The target was methylmalonyl-CoA epimerase from Actinomycetes.

Target sequence: MTFGFQFDHVGITTTTAHLDQTIAWYRDHLDFLVIQQFEVGESVFTFIGTDNITIEIISAGAAKNPAPAAESLPASHDVERLHHVCLRVPDLDAAITELDRRGVALFAGPMTVEKSGQRFAFIRDNIGTIIEITEAVPVAG

Starting minibinder: MAEEGLSLEEYREAQEELVEEILALRVIRARNGGRFTPEQQARMRELFREAREYQRYLARNER

Predicted starting complex, target first:
């Protein structure tokens, strides 16, 4: 028997003060939309996404001090646990151009993996969440 | 035809209906091993396109 896992979502946290601006950031810069939102106790749970990507934003009433965002990609490697989410695009150069037009600067890259030719870059959201943008591999044929 | 003359409240109601259909399609996809038919996939893309437009309109105009 296998588990039959399907990917469902990634969770991130915000302070209560940052919830609305985070929702707006993803809406305005990455074309995400709010799919669901509800409260359990003092916590607010917001699911945002595209047709096949979901991020859960958890805003707990007790969280008051955001952790500092990493200042550079090398510095970001100093902390254990989840480092980034990765979004795949058909054309990295076009995505970078559109992100720039929307006011989203690259955090790092573009870069190429020498062995595979894989191209990628990094951005950060409004609270410092690291997002990789990677280029879809060419279709064999 | 493009929808014209909608009130802000009509935009909210239309957006909510689109999101309800998105959620229903997500359940169907999960039950079907993470897959859509081509028709369902096309419908999902259209639903997201329309819902995004409505949510952006509402964000600009609900002040």
């Amino acid at each position: 028997m296998t588990f039959g896992f399907q990917f469902d979502h990634v969770g991130i946290t915000t302070t209560t003060a940052h919830l609305d601006q985070t929702i707006a950031w993803y809406r305005d810069h990455l074309d995400f939309l709010v799919i669901q939102q509800f409260e359990v106790g003092e916590s607010v749970f917001t699911f945002i996404g595209t047709d096949n990507i979901t991020i859960e934003i958890i805003s707990a009433g007790a969280a008051k001090n955001p952790a500092p965002a990493a200042e550079s990609l090398p510095a970001s490697h100093d902390v254990e646990r989840l480092h980034h989410v990765c979004l795949r695009v058909p054309d990295l150069d076009a995505a970078i151009t559109e992100l720039d037009r929307r006011g989203v600067a690259l955090f790092a890259g573009p870069m190429t993996v020498e062995k595979s030719g894989q191209r990628f870059a990094f951005i950060r959201d409004n609270i410092g969440t690291i997002i990789e943008i990677t280029e879809a591999v060419p279709v064999a044929g | 035809m493009a929808e014209e003359g909608l009130s802000l409240e009509e935009y909210r109601e239309a957006q909510e209906e689109l999101v309800e259909e998105i959620l229903a399609l997500r359940v169907i996809r999960a039950r079907n091993g993470g897959r859509f038919t081509p028709e369902q996939q096309a419908r999902m893309r259209e639903l997201f396109r329309e819902a995004r437009e409505y949510q952006r309109y509402l964000a600009r105009n609900e002040r």

All structures and binding outcomes here are computed predictions, with no affinity measurements behind them.

Introducing S7P into the binder was predicted to leave binding intact. Neither serine nor proline made steady contact with the target from this loop position. The starting design remained the incumbent, the best design so far and the parent of the next mutant.

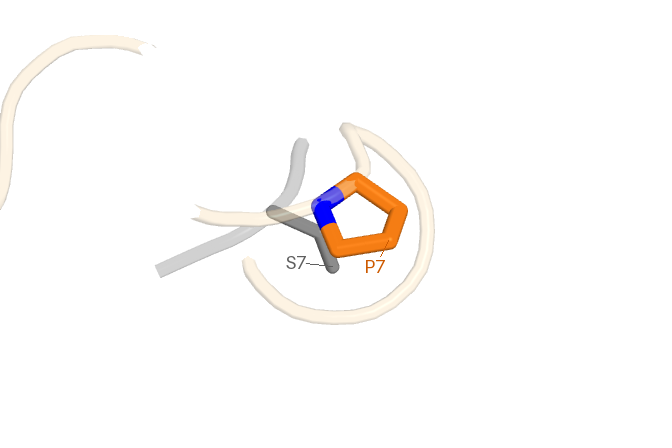
Binder substitution S7P, with no target residue near enough to draw; close-ups show old side chains in gray, new ones in orange and target residues in blue. Each close-up shows one of several predicted models, with close polar atoms joined by dashes; the text counts only contacts that most of the models share.

For the A59V mutant, the computed verdict was an equivalent binder. Valine rested against target R27 from helix 2, as alanine had. Elsewhere, new packing with target L33, I35 and D51 may have offset lost hydrogen bonds to target Q6, V34 and D51. The substitution was not kept.

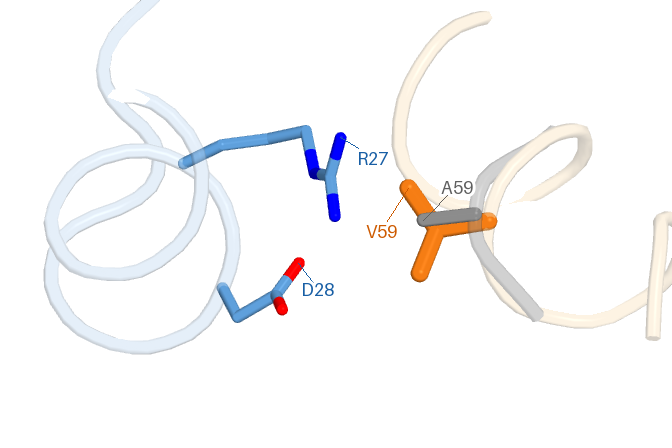
A59V near target R27 and D28, with the old binder laid onto the new pose.

The combination of L23P, R29K and A59V was flagged for a predicted affinity loss and dropped. Binder L23 had lain against target I35, and binder R29 had hydrogen-bonded to the backbone of target D51. The mutant could not be placed reliably. A59V had been neutral alone, and a proline disrupting helix 1 was a plausible cause.

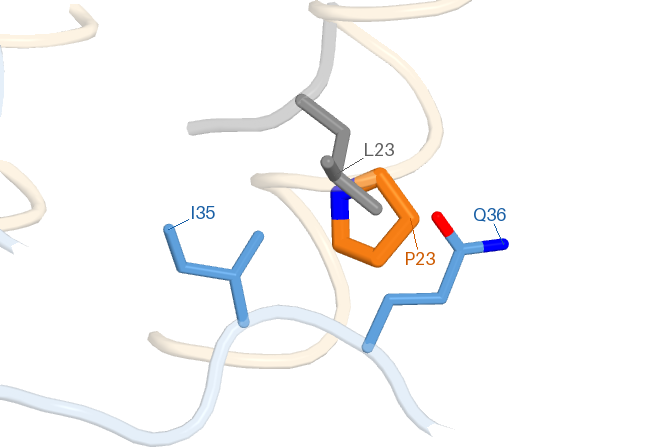
L23P near target I35 and Q36.

Introducing L23E, R26L and F48L was predicted to lower binding sharply, and the incumbent stayed. No dependable complex emerged. The substitutions put a charge where leucine had met hydrophobic target I35, removed the arginine that hydrogen-bonded to target T50 and T54, and shrank the ring covering target L33, G49, T50 and D51. Any of these could have contributed.

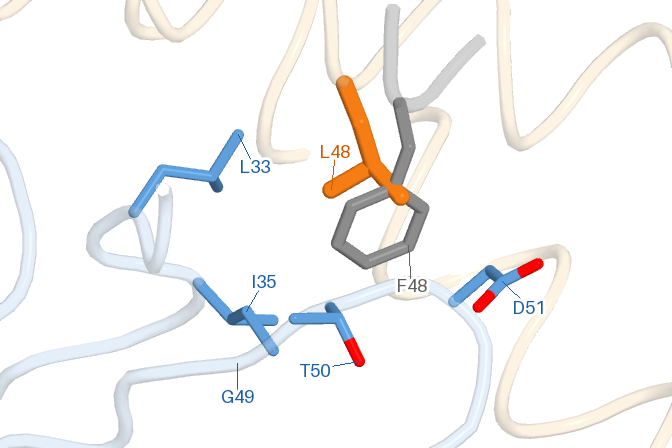
F48L near target L33, I35, G49, T50 and D51.

The mutant with A51S, R52H and R56K was computed to be an impaired binder and was discarded. In helix 2, A51 had grazed target L33, R52 had leaned on target D31 and L33, and R56 had engaged target R27 and formed a salt bridge with D31. The new pose was too uncertain to show what had changed.

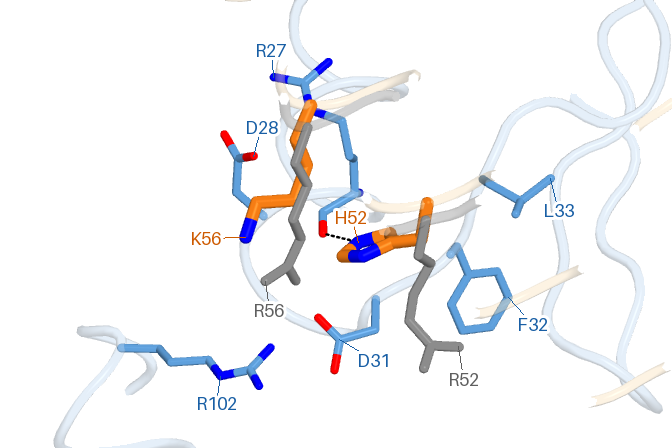
R52H and R56K near target R27, D31, L33 and R102.

Together, R26G, A30H and F48W drew a flag for a large predicted affinity loss and were rejected. Binder A30 had made a backbone hydrogen bond to target Q6, and the mutant had no trustworthy pose. Glycine removed R26's hydrogen-bonding side chain and may have loosened helix 1, while tryptophan may have been too bulky for F48's site.

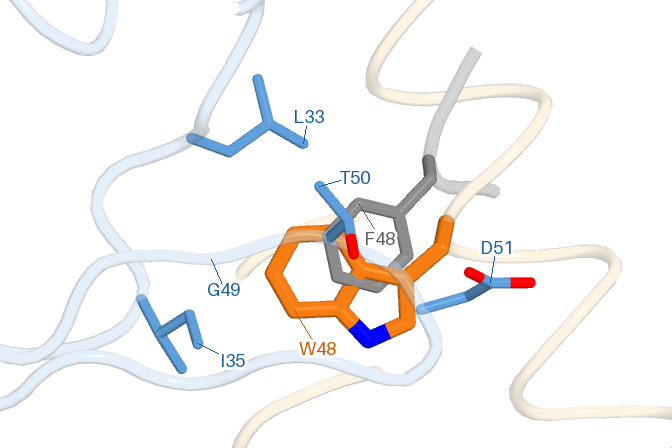
F48W near target L33, I35, G49, T50 and D51.

Introducing M44F was predicted to raise binding, and this mutant became the incumbent. Both side chains lay against target D51 from helix 2, but the rigid ring may have offered a better packing surface. Binder A51 settled against target L33, and binder Q55 gained contact with target R27 and a hydrogen bond to the F32 backbone. Helix 1 gave up hydrogen bonds to target Q6, D51 and T54.

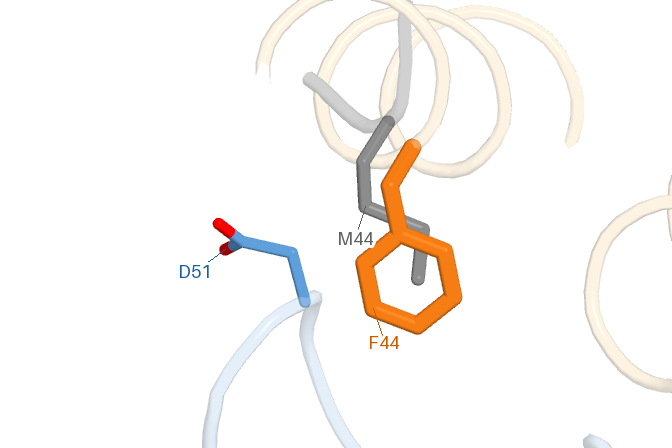
M44F beside target D51.

For E9P, R26K and R56K, the computed verdict was an improved binder, and all were carried forward. Position 9 had no lasting target contact in either form. In the incumbent, R26 had only brushed target I35 and T54, and R56 had brushed target D31. The lysines kept the positive charges and faint contacts with T54 and D31, so the interface did not explain the gain.

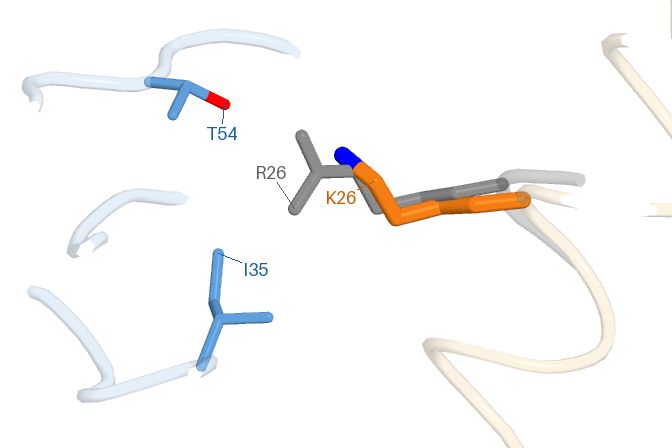
R26K near target I35 and T54.

The set A14I, A51G and R52L was flagged for a predicted affinity gain and became the incumbent. Position 14 stayed off the interface, and glycine weakened the contact with target L33. Leucine retained the arginine's packing with target D31 and L33, possibly suiting the nonpolar L33 better. Binder Q55 traded target R27 and F32 for packing with V34, while binder K56 moved against target R27 and near the like-charged R102. No single substitution could be credited.

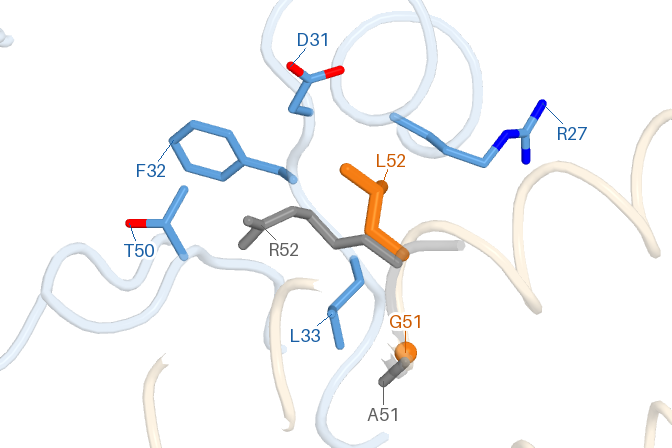
R52L and A51G near target R27, D31, F32, L33 and T50.

Introducing G33P, L52S and K56R was predicted to lower binding, so none was kept. In the binder's loop, proline touched target Q6 but lacked glycine's backbone hydrogen bond to it. Serine exchanged leucine's packing with target D31 and L33 for a hydrogen bond to the D31 backbone. Arginine preserved the salt bridge to target D31, which made the other substitutions the likelier causes.

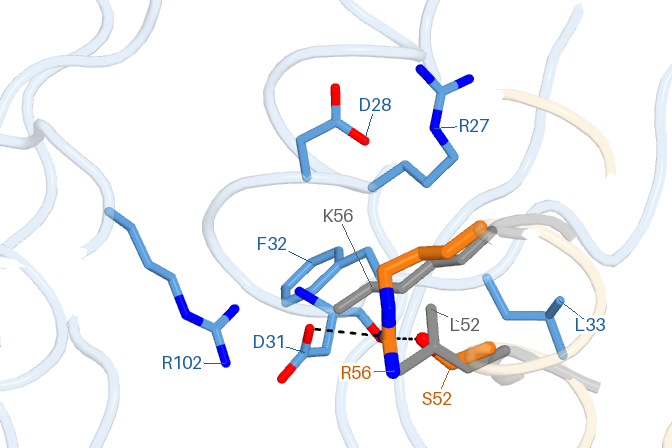
K56R and L52S near target R27, D31, L33 and R102.

The mutant carrying V19F, F44R and L52M was computed to be a severely impaired binder and was set aside. The original residues had met target I35, D51 and the D31/L33 patch, respectively, and the model could not settle on a new pose. Phenylalanine may have crowded I35, and arginine, though opposite in charge to D51, may have been a poor replacement for the ring.

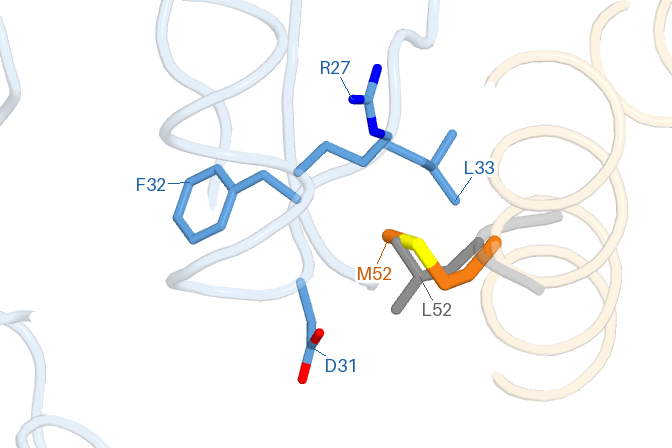
L52M near target R27, D31, F32 and L33.

V19I was flagged as having no real effect on predicted affinity and was not adopted. Isoleucine sat against target I35 from helix 1 just as valine had, suggesting that either branched hydrophobic residue fitted there.

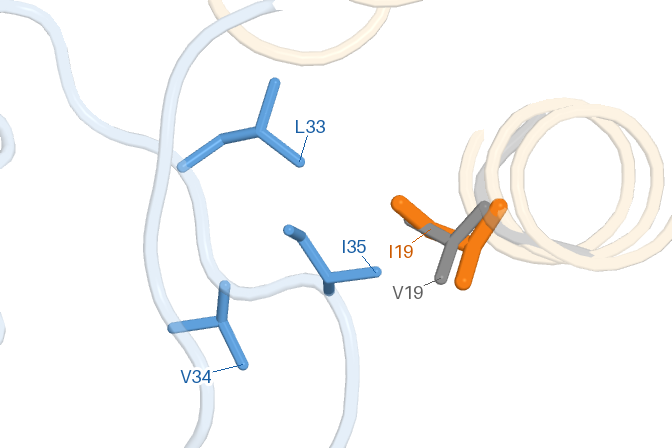
V19I near target L33, V34 and I35.

Introducing Q15L, V19I and F36L was predicted to raise binding, giving a new incumbent. Position 15 shifted from skimming target V34 to skimming L33, I19 stayed on target I35, and loop position 36 made no steady contact. Binder K26 gained packing with I35 and binder R29 regained its hydrogen bond to target D51, while binder L23 and L52 lost I35 and L33, respectively. Since V19I alone had been neutral, the gain probably required at least one of the leucines.

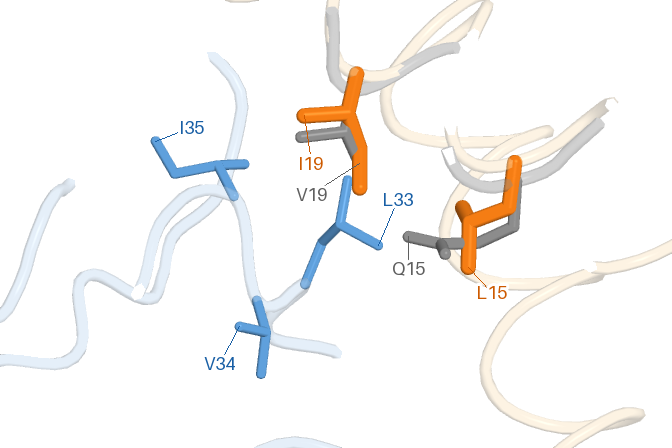
V19I and Q15L near target L33, V34 and I35.

For Q55V, the computed verdict was an impaired binder, and the glutamine stayed. It had lain along target L33 and V34 and hydrogen-bonded to the V34 backbone. Valine touched target R27 and L33 but lost V34. The exposed backbone of this target strand probably favored a longer side chain with a polar tip.

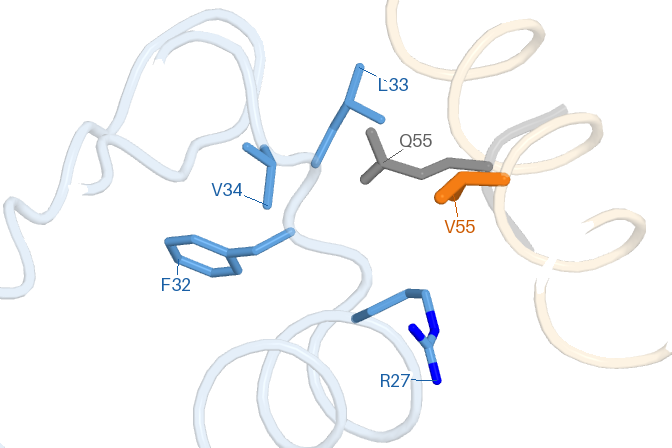
Q55V near target R27, F32, L33 and V34.

S7P, E17R and E53A together were flagged as neutral for predicted affinity and were not retained. None of these binder positions contacted the target steadily before or after, which may explain why even removing negative charge made little difference.

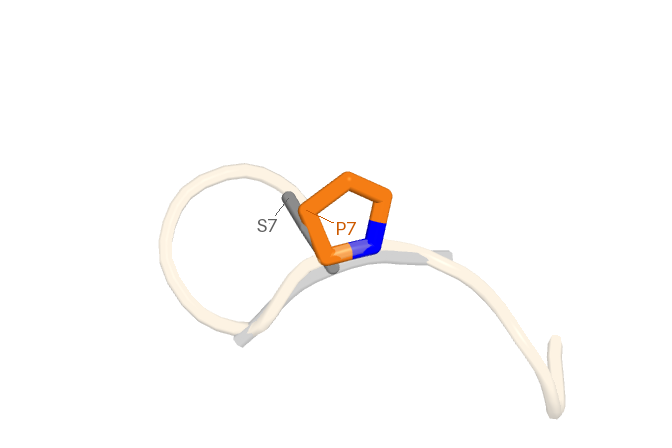
S7P, with no target residue close enough to draw.

Introducing G33S, F44S and F48I was predicted to lower binding, and the incumbent held. Binder S33 lost the backbone hydrogen bond to target Q6, and S44 hardly reached target D51. I48 kept target T50 and D51 but no longer covered L33, I35 or G49. New contacts elsewhere with target I35, N52 and Q6 apparently did not compensate.

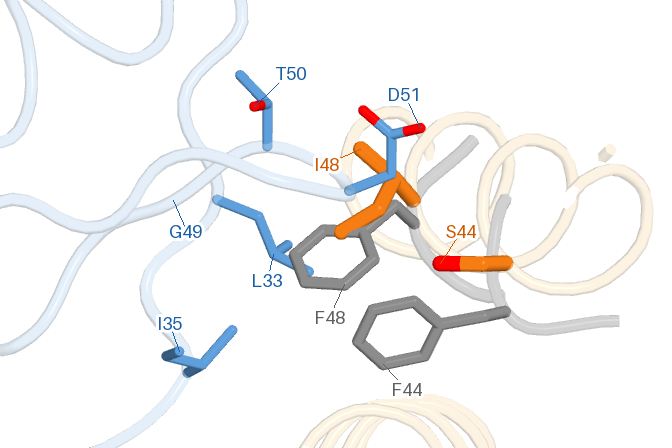
F48I and F44S near target L33, I35, G49, T50 and D51.

The mutant with L52H, K56Y and A59V was computed to be an impaired binder and was not kept. Histidine stayed against target D31 and added a hydrogen bond to the target R27 backbone. Tyrosine and valine both met R27, but tyrosine could not form lysine's salt bridge with D31. That loss may have outweighed the new hydrogen bonds, including one from binder K26 to target T54.

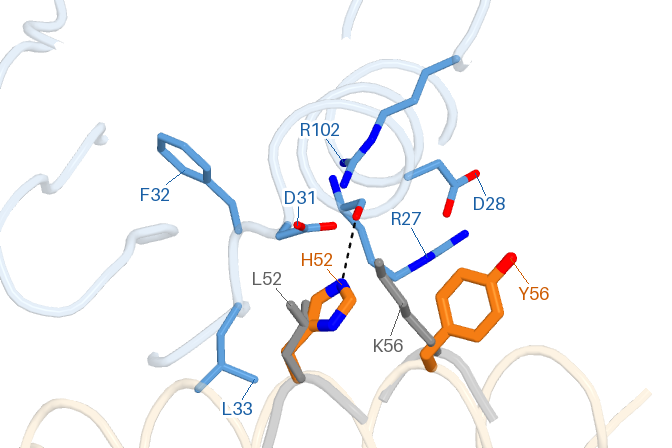
L52H and K56Y near target R27, D31, L33 and R102.

The best design overall carried E9P, A14I, Q15L, V19I, R26K, F36L, M44F, A51G, R52L and R56K. It was predicted to bind far better than the starting design, with a confidently modelled interface.

Final sequence: MAEEGLSLPEYREILEELIEEILALKVIRARNGGRLTPEQQARFRELFREGLEYQKYLARNER

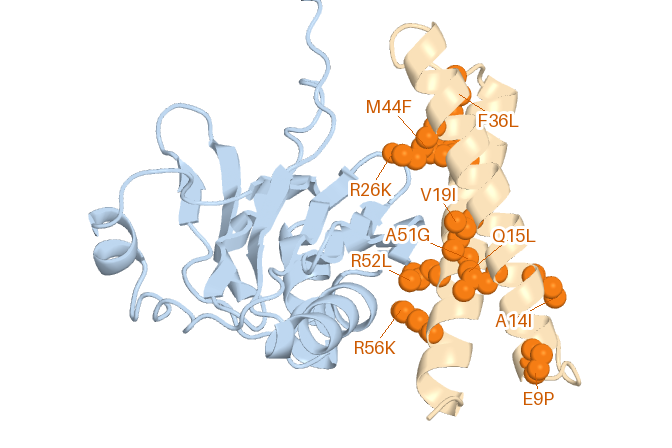
The final complex, with the target in pale blue, the binder in pale orange and side chains that differ from the start as orange spheres.

The predictions favored nonpolar coverage of the target strands around L33, I35, G49 and T50 and of the adjoining D51. Binder F48 spanned this surface, with F44 beside it on D51, while valine or isoleucine at binder position 19, along with I22 and K26, covered I35. Polar contacts framed the patch: binder Q55 bonded to the target V34 backbone, binder R29 and Q41 to target D51, and the backbones of binder G33 and G34 to target Q6. Near target R27 and D31, the models favored leucine at binder position 52, a positive residue at 56 and a small one at 59.

The clearest single-substitution lessons were to prefer phenylalanine to methionine at binder position 44 and to avoid valine in place of Q55. The predictions also argued against replacing F48 or G33, putting proline or a charge at 23, adding a ring at 19, placing serine or histidine at 52 and losing the charge at 56. Those warnings were less certain, because each came from mutants with several substitutions.